# Antibody Fv designs against the chaperone NapD

Target, chaperone NapD: MSAQVIQAEQVQEPPLNILGLVVRCVPDQIGPVRQSICALRGAEIHAEDPAGKLVVTLEQLPGEPPIKAIDQIERISGVVSTSLVYHFCDA

Starting Fv, numbered sequentially along each chain: VH: DVQLQESGPSLVKPSQTLSLTCSVTGDSIRRSLWSWIRKFPGNRLEYMGYVFDSGLLYYNPSLKSRISITRDTSKNQYYLDLNSVTTEDTATYYCANYRLSYWGQGTLVTVSA VL: DIVLTQSPATLSVTPGNSVSLSCRASQSVDDYLHWYQQKSHESPRLLIKFASTRMSGIPSRFSGSGSGTDFTLSINSVETEDFGMYFCQQTSNDSSTFGGGTKLEIK

Predicted complex (target, then binder):
């Protein structure tokens, strides 16, 4: 029954929701880009190289669209591109 | 190096389901968000929705009861189903990545009796 | 629903002159506004993302400006390959929308 959809929204334990991203930036901007990424809620940098590549995870709250997380990073000055490479959701 | 190509019927009758396939080469559809966009006669563009590998979806609210976007990662394809079409659904349909930086060629679908 | 109003609907220009195309949003979209070019018989091409960031491979004569509700695409010294349709798109909320387009044509 469609009324049971309301009950499905009452999850006792919120699922873990993590995006895996590859961020590419202008190499001499990696410092400021790192700082801007680290200021984002739930962000963690796992690797970087001098060519301007950063490997980032973002933990999301339930219902947050990945689009907004991607856009938040891609709009950072010095960022050239952001690629979503995995989405982990632990129910 | 990423290429997208739409395929499916060019003519669909009213009340039927419009079904299209987007074939992607040069990247895995398990990465990124993949979109459908349509362009009506008169040059009006409409963003229809997207899908991601995890099952994450977005549908334009104006289409919510009629649209379904699905994928088959083994074929590197994703799909559009639009139910209960009318002549107002006549448009050129495009597949594209989320950023809309890679677009398919577009396929004209005419809805006519 | 965020409405994007593009003006003018048609812009006639002699090659070599410069033009500005307007996109106005019905409410603030911050800088989540993007510009596309579509030439006859081609798919749209992303020119500018986030109001002012030019995509790789786009000539420097294209530039974007604005934030909030008023946005401009500028083309300095228009070339013959620039004629076609130009669309703006907002992605500030889940309900992404496009403007109605501006046709750039030879005068």
């Amino acid at each position: 029954m469609s009324a049971q959809v309301i009950q499905a929204e009452q999850v006792q334990e919120p699922p873990l929701n993590i995006l895996g991203l590859v961020v590419r930036c202008v190499p001499d901007q990696i410092g400021p880009v790192r700082q801007s990424i680290c200021a984002l809620r739930g962000a963690e940098i796992h690797a970087e190289d001098p060519a301007g590549k950063l490997v980032v995870t973002l933990e999301q709250l339930p219902g947050e669209p990945p689009i907004k997380a991607i856009d938040q990073i891609e709009r950072i000055s010095g960022v050239v591109s952001t690629s979503l490479v995995y989405h982990f959701c632990d129910a | 190096d990423v290429q997208l190509q739409e395929s499916g019927p060019s003519l669909v009758k009213p009340s039927q389901t419009l079904s299209l396939t987007c074939s992607v080469t040069g990247d895995s559809i398990r990465r990124s968000l993949w979109s459908w966009i349509r362009k009506f006669p008169g040059n009006r563009l409409e963003y229809m929705g997207y899908v991601f590998d995890s099952g994450l979806l977005y549908y334009n609210p104006s289409l919510k009861s009629r649209i379904s976007i699905t994928r088959d990662t083994s074929k590197n394809q994703y799909y559009l189903d639009l139910n209960s079409v009318t002549t107002e659904d006549t448009a050129t349909y495009y597949c594209a990545n989320y950023r809309l930086s890679y677009w398919g060629q577009g396929t004209l679908v005419t809805v006519s009796a | 629903d965020i409405v994007l109003t593009q003006s003018p609907a048609t812009l006639s220009v002699t090659p070599g002159n410069s033009v500005s195309l307007s996109c106005r949003a019905s409410q603030s979209v911050d800088d989540y506004l993007h510009w596309y070019q579509q030439k006859s018989h081609e798919s749209p091409r992303l020119l500018i993302k986030f109001a002012s960031t030019r995509m790789s491979g786009i000539p420097s004569r294209f530039s974007g400006s604005g934030s909030g509700t008023d946005f401009t695409l500028s083309i300095n010294s228009v070339e013959t390959e620039d004629f076609g349709m130009y669309f703006c798109q907002q992605t500030s909320n889940d309900s992404s929308t496009f403007g109605g387009g501006t046709k750039l044509e030879i005068k």

All structures and effects described here are computed from models of the binding interface, not measured.

## Design 1: VL Phe50Tyr

VL Phe50Tyr is disfavored by the calculation relative to the starting Fv, which serves as the template. In CDR-L2, the phenylalanine lies against NapD's helical residues Asp71, Glu74 and Arg75. The added hydroxyl may fit poorly there, but the mutant has no reliable pose to show this.

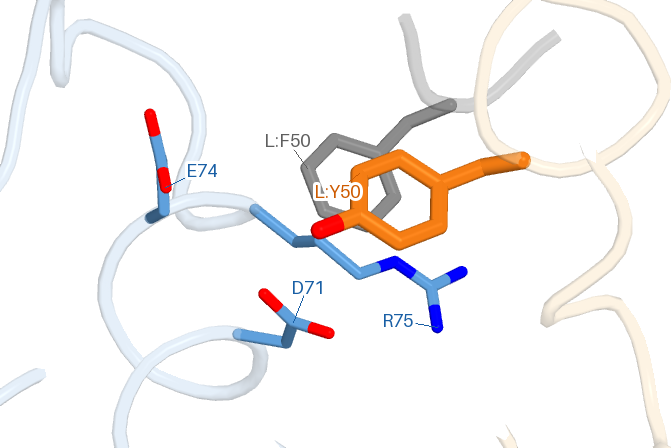
VL Phe50Tyr beside NapD Asp71, Glu74 and Arg75, with the old side chain gray, the new one orange and target residues blue. Throughout, dashed lines are the polar contacts of just the one model drawn; the text counts only contacts that most of the models share.

## Design 2: VL Tyr32Trp

VL Tyr32Trp underperforms in silico. The CDR-L1 tyrosine rests on NapD Asp71 and Arg75 and hydrogen-bonds to the latter. Tryptophan may be too bulky, although its placement is uncertain.

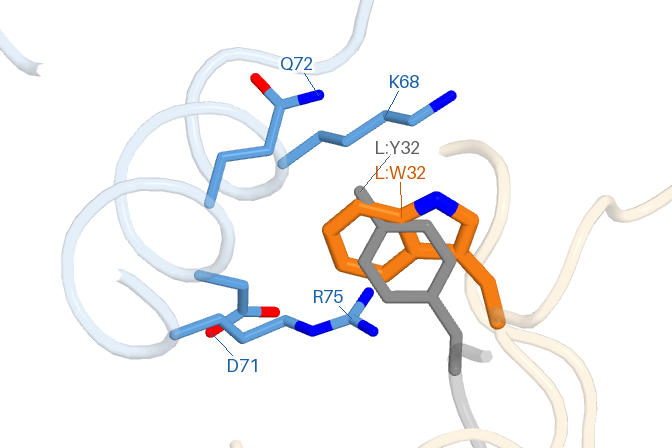
VL Tyr32Trp with NapD Lys68, Asp71, Gln72 and Arg75.

## Design 3: VH Tyr50Phe

VH Tyr50Phe is predicted to be severely damaging. This CDR-H2 tyrosine contacts NapD Ile67, and the mutant cannot be docked with confidence. Only the hydroxyl is removed, which suggests that a polar tip matters here, though the Ile67 contact does not explain why.

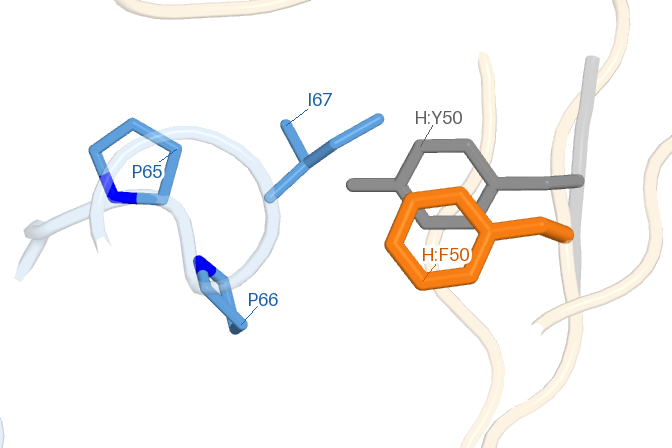
VH Tyr50Phe near NapD Pro65, Pro66 and Ile67.

## Design 4: VH Arg99Leu

VH Arg99Leu comes out far behind in the prediction. From CDR-H3, the arginine forms salt bridges with NapD Asp71 and Glu74. A short, neutral leucine cannot pair with these acids, which probably explains why no dependable complex emerges.

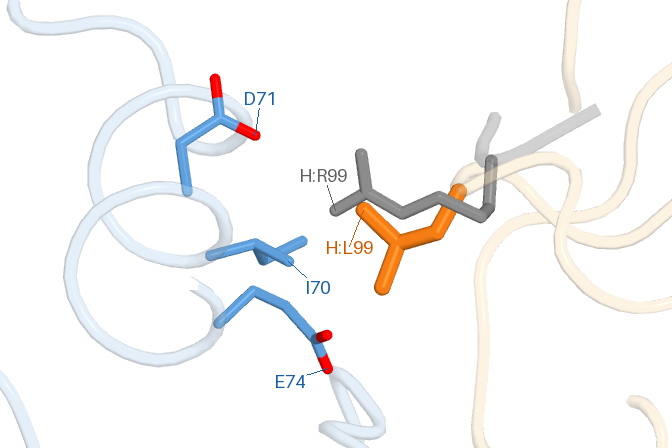
VH Arg99Leu facing NapD Ile70, Asp71 and Glu74.

## Design 5: VH Tyr50Leu

The calculation strongly disfavors VH Tyr50Leu, and the binding mode is unresolved. Leucine would seem a natural partner for NapD Ile67, yet it fares poorly, as phenylalanine does. Hydrophobicity alone appears insufficient at this position.

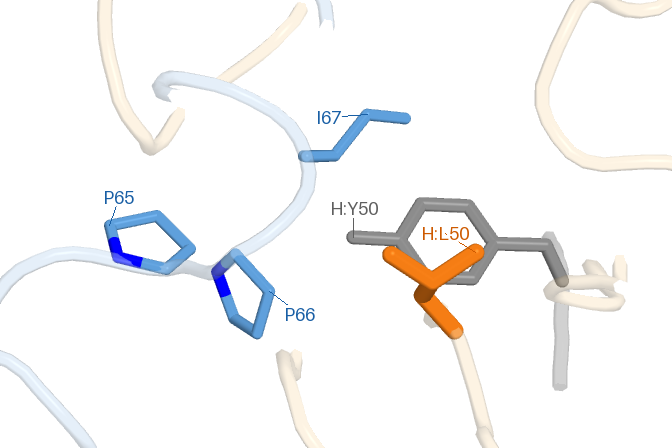
VH Tyr50Leu near NapD Pro65, Pro66 and Ile67.

## Design 6: VH Phe52Leu and VL Asp31Tyr

Together, VH Phe52Leu and VL Asp31Tyr underperform badly in silico. The CDR-H2 phenylalanine covers NapD strand residues Leu84, Tyr86 and His87, while the CDR-L1 aspartate forms a salt bridge with NapD Arg75. The design gives up both a broad ring and a complementary charge and has no trustworthy pose, so the cost cannot be assigned to either.

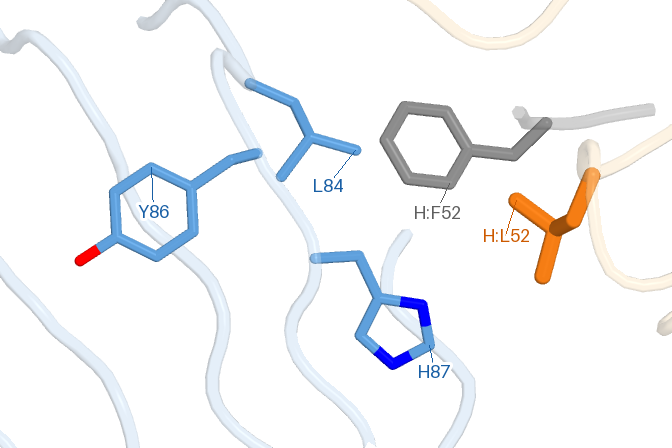
VH Phe52Leu laid onto the template's pose, with NapD Leu84, Tyr86 and His87.

## Design 7: VL Lys49Thr

VL Lys49Thr is predicted to be highly damaging. Although a framework residue, the lysine forms a salt bridge with NapD Glu74 and a hydrogen bond to the backbone of NapD Val80. The mutant's pose is uncertain, but threonine lacks the charge and probably the reach for these interactions.

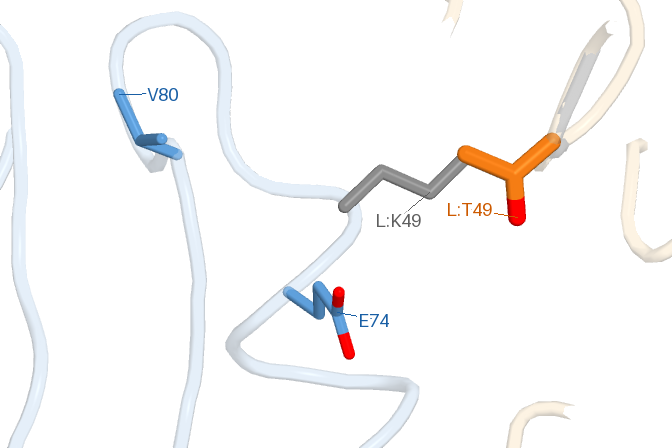
VL Lys49Thr laid onto the template's pose, with NapD Glu74 and Val80.

## Design 8: VL Phe50Leu

VL Phe50Leu is predicted to be tolerated, with no clear gain, so the template stays. Leucine keeps only the contact with NapD Asp71, and the pose shifts. VH Leu33 moves from NapD Ile67 to Pro66, and VL Thr91 meets Ile67, which may offset the lost hydrogen bonds from VH Ser32 to NapD Leu84 and from VH Tyr98 to Asp71.

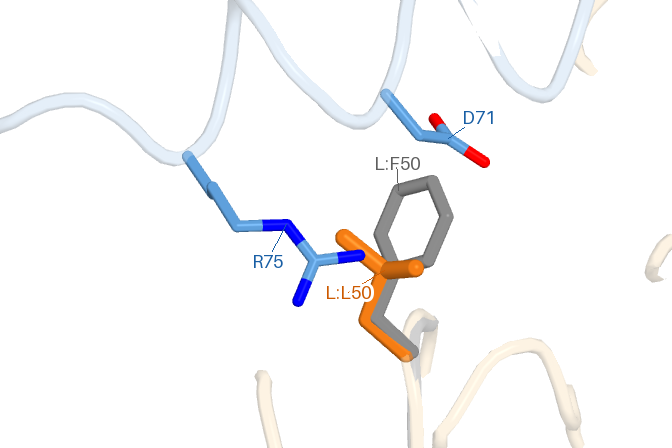
VL Phe50Leu with NapD Asp71 and Arg75, the old binder laid onto the new pose.

## Design 9: VH Arg99Met

VH Arg99Met comes out behind in the prediction. Methionine still lies along NapD Glu74 but forms no salt bridges. VH Tyr98 gains contact with NapD Ile70, while VH Leu33 loses Ile67 and VH Ser54 loses its hydrogen bond to His87. A long, flexible side chain seems to replace arginine's shape better than leucine does, but the charge is still missed.

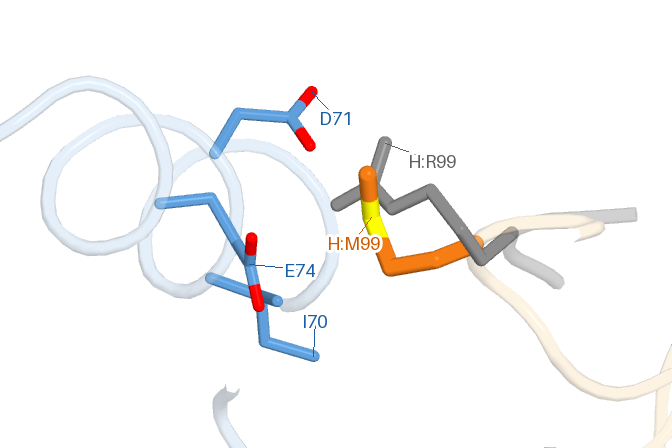
VH Arg99Met facing NapD Ile70, Asp71 and Glu74.

## Design 10: VH Ser32Thr

The calculation disfavors VH Ser32Thr. This CDR-H1 serine makes a backbone-to-backbone hydrogen bond with NapD Leu84. Threonine's branch next to the main chain could disturb that geometry, though the model is too uncertain to tell.

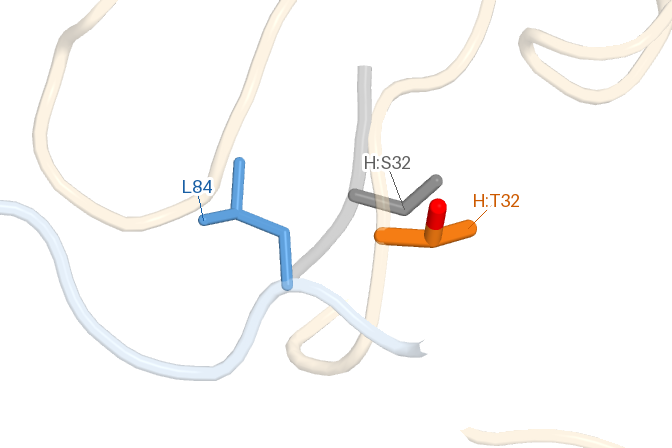
VH Ser32Thr next to NapD Leu84.

## Design 11: VH Arg31Asn

VH Arg31Asn outperforms the template in silico and replaces it. In CDR-H1, arginine only grazes NapD Leu84 and Val85, and asparagine brushes these and Ser83. The hydrogen bond to NapD His87 passes from VH Ser54 to VH Asp53, and VH Ser32 loses its backbone bond to Leu84. These contacts do not readily explain the gain.

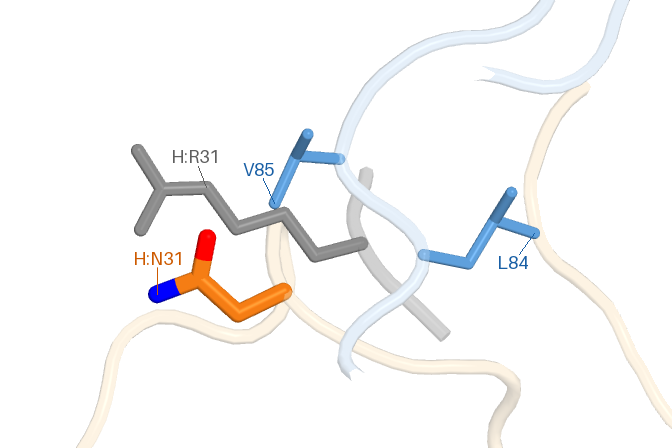
VH Arg31Asn beside NapD Leu84 and Val85.

## Design 12: VH Leu56Arg and VL Phe50Met

The pairing of VH Leu56Arg and VL Phe50Met falls far behind in the prediction. In CDR-H2, arginine keeps leucine's contact with NapD His87 but trades Pro66 for Cys89. The VL methionine retains only NapD Asp71. The pose shifts, breaking the hydrogen bonds from VH Asp53 to His87 and from VH Tyr98 to Asp71. Either mutation could be responsible.

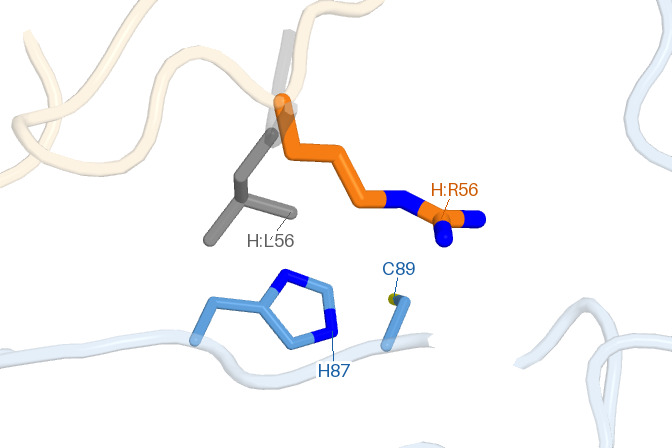
VH Leu56Arg with NapD His87 and Cys89, the old binder laid onto the new pose.

## Design 13: VH Ser32Asp and VH Gly55Asn

VH Ser32Asp with VH Gly55Asn is favored by the calculation, and both join the template. The aspartate restores the backbone hydrogen bond to NapD Leu84, and VH Asn31 settles against NapD Val85. The new CDR-H2 asparagine, like glycine, only skims NapD His87, and VH Asp53 loses its bond to that residue. A closer fit of CDR-H1 to the strand is a plausible cause, but neither mutation is tested alone.

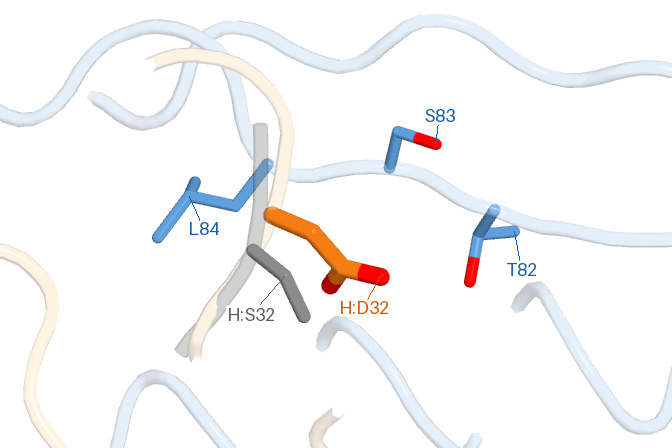
VH Ser32Asp alongside NapD Thr82, Ser83 and Leu84.

## Design 14: VL Tyr32Phe

VL Tyr32Phe comes out about level in the prediction and is not adopted. Both rings lie against NapD Asp71 and Arg75. The tyrosine no longer hydrogen-bonds to Arg75 in this template, so its hydroxyl appears dispensable.

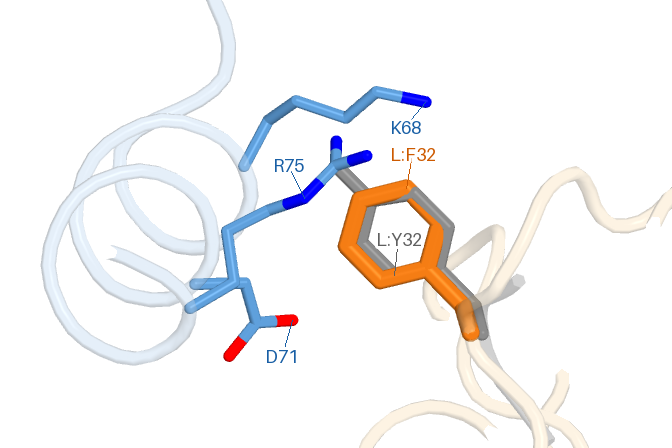
VL Tyr32Phe with NapD Lys68, Asp71 and Arg75.

## Design 15: VL Phe50Ser

VL Phe50Ser underperforms in silico. Serine scarcely reaches NapD Asp71 and leaves Glu74 and Arg75. VH Tyr98 gains a hydrogen bond to the NapD Ile67 backbone, but VH Asn31, Asp32 and Leu33 lose their hold on Val85, Leu84 and Ile67, respectively. Nonpolar bulk at this VL position may help seat the whole Fv.

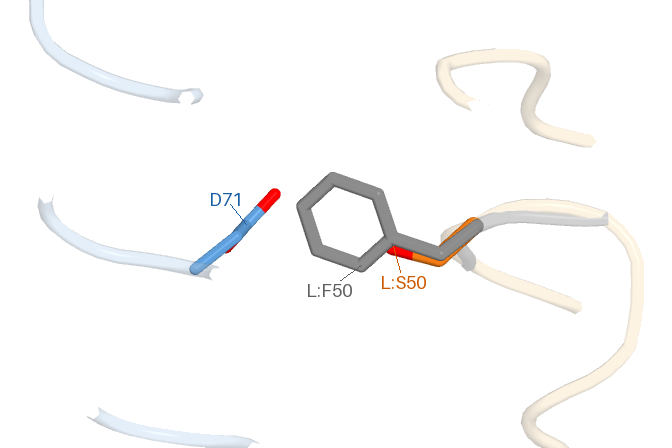
VL Phe50Ser near NapD Asp71, the old binder laid onto the new pose.

## Design 16: VL Tyr32Trp and VL Phe50Ala

Combining VL Tyr32Trp with VL Phe50Ala is predicted to be damaging. Tryptophan adds NapD Lys68 and Gln72 to the tyrosine's contacts, while alanine only grazes Arg75. VH Tyr98 bonds to the NapD Ile67 backbone and VL Asp94 meets Pro65, but VH Asn31 and Asp32 lose their strand contacts. Wider coverage of the helix apparently does not repay these losses.

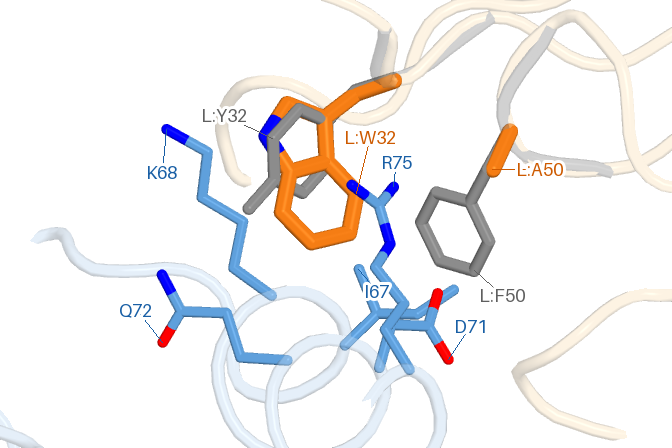
VL Tyr32Trp and VL Phe50Ala with NapD Ile67, Lys68, Asp71, Gln72 and Arg75, the old binder laid onto the new pose.

## Design 17: VH Tyr50Arg

VH Tyr50Arg is predicted to be advantageous and enters the template. Arginine makes only slight contact with NapD Ile67, where tyrosine lay closely, but VH Tyr98 now presses against NapD Ile70 and Asp71. The benefit may therefore be indirect. Arginine shares with tyrosine a polar tip that phenylalanine and leucine lack, although those were tried on an earlier template.

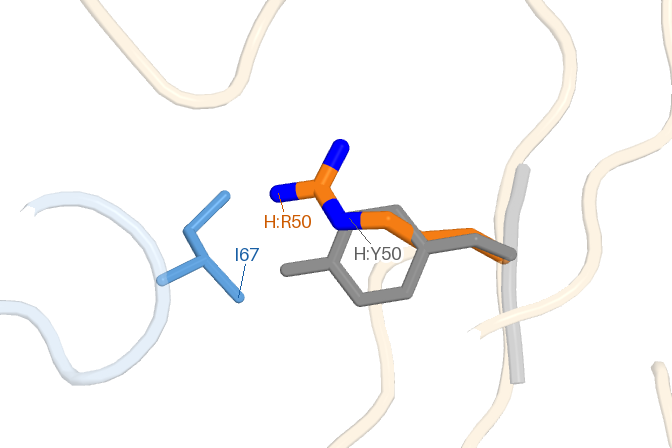
VH Tyr50Arg near NapD Ile67.

## Design 18: VH Phe52Ile and VL Tyr32Arg

VH Phe52Ile with VL Tyr32Arg is strongly disfavored by the calculation and yields no reliable complex. In the template, the phenylalanine spans NapD Leu84 through His87, and the tyrosine covers NapD Asp71 and Arg75. Isoleucine offers less surface, and arginine might be repelled by Arg75, but their effects cannot be separated.

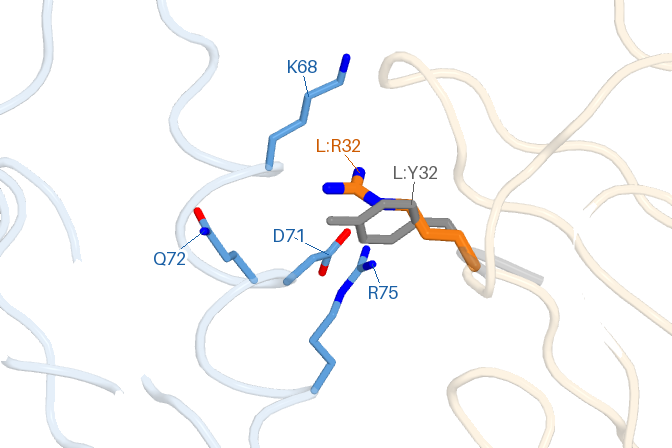
VL Tyr32Arg with NapD Lys68, Asp71, Gln72 and Arg75.

## The resulting Fv

Design 17 is the best overall, carrying VH Arg31Asn, Ser32Asp, Tyr50Arg and Gly55Asn with VL unchanged. It comes out far ahead of the starting Fv in the prediction, with a confidently modelled interface.

Final sequence: VH: DVQLQESGPSLVKPSQTLSLTCSVTGDSIRNDLWSWIRKFPGNRLEYMGRVFDSNLLYYNPSLKSRISITRDTSKNQYYLDLNSVTTEDTATYYCANYRLSYWGQGTLVTVSA VL: DIVLTQSPATLSVTPGNSVSLSCRASQSVDDYLHWYQQKSHESPRLLIKFASTRMSGIPSRFSGSGSGTDFTLSINSVETEDFGMYFCQQTSNDSSTFGGGTKLEIK

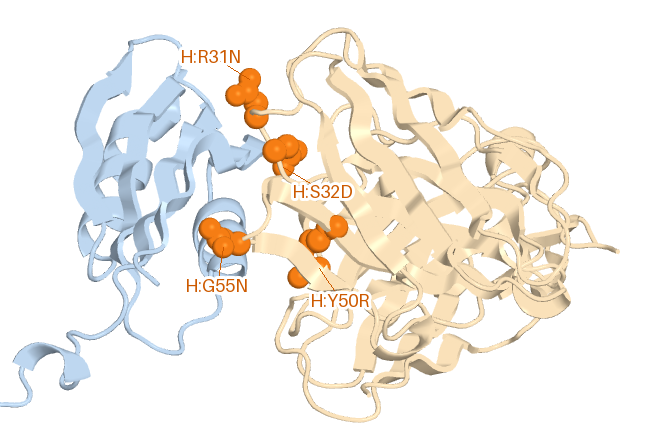
The whole final complex, with NapD pale blue, the Fv pale orange and side chains that differ from the start as orange spheres.

## What NapD wants from a binder

On the NapD helix, the predictions favor complementary charges: VH Arg99 against Asp71 and Glu74, and VL Lys49 against Glu74 and the nearby Val80 backbone. VL Asp31 pairs with Arg75, though it is never mutated alone. Around these charges, the models prefer tyrosine or phenylalanine at VL 32 and phenylalanine or leucine at VL 50. VH Tyr98 covers NapD Ile67, Ile70 and Asp71 and hydrogen-bonds to the last.

On the NapD strand, the favored arrangement has VH Asn31 against Val85, VH Asp32 backbone-bonded to Leu84, and the VH Phe52 ring across Leu84 to His87. VH Leu33 and Leu56 provide nonpolar contacts bridging helix and strand. At VH 50, the calculation favors a long side chain with a polar tip, arginine above tyrosine.

The predictions argue against neutral replacements for VH Arg99 or VL Lys49, purely hydrophobic residues at VH 50, threonine at VH 32, tryptophan at VL 32, and tyrosine or very small residues at VL 50. Replacing VH Phe52 or Leu56 also looks risky, but that evidence comes only from paired mutations.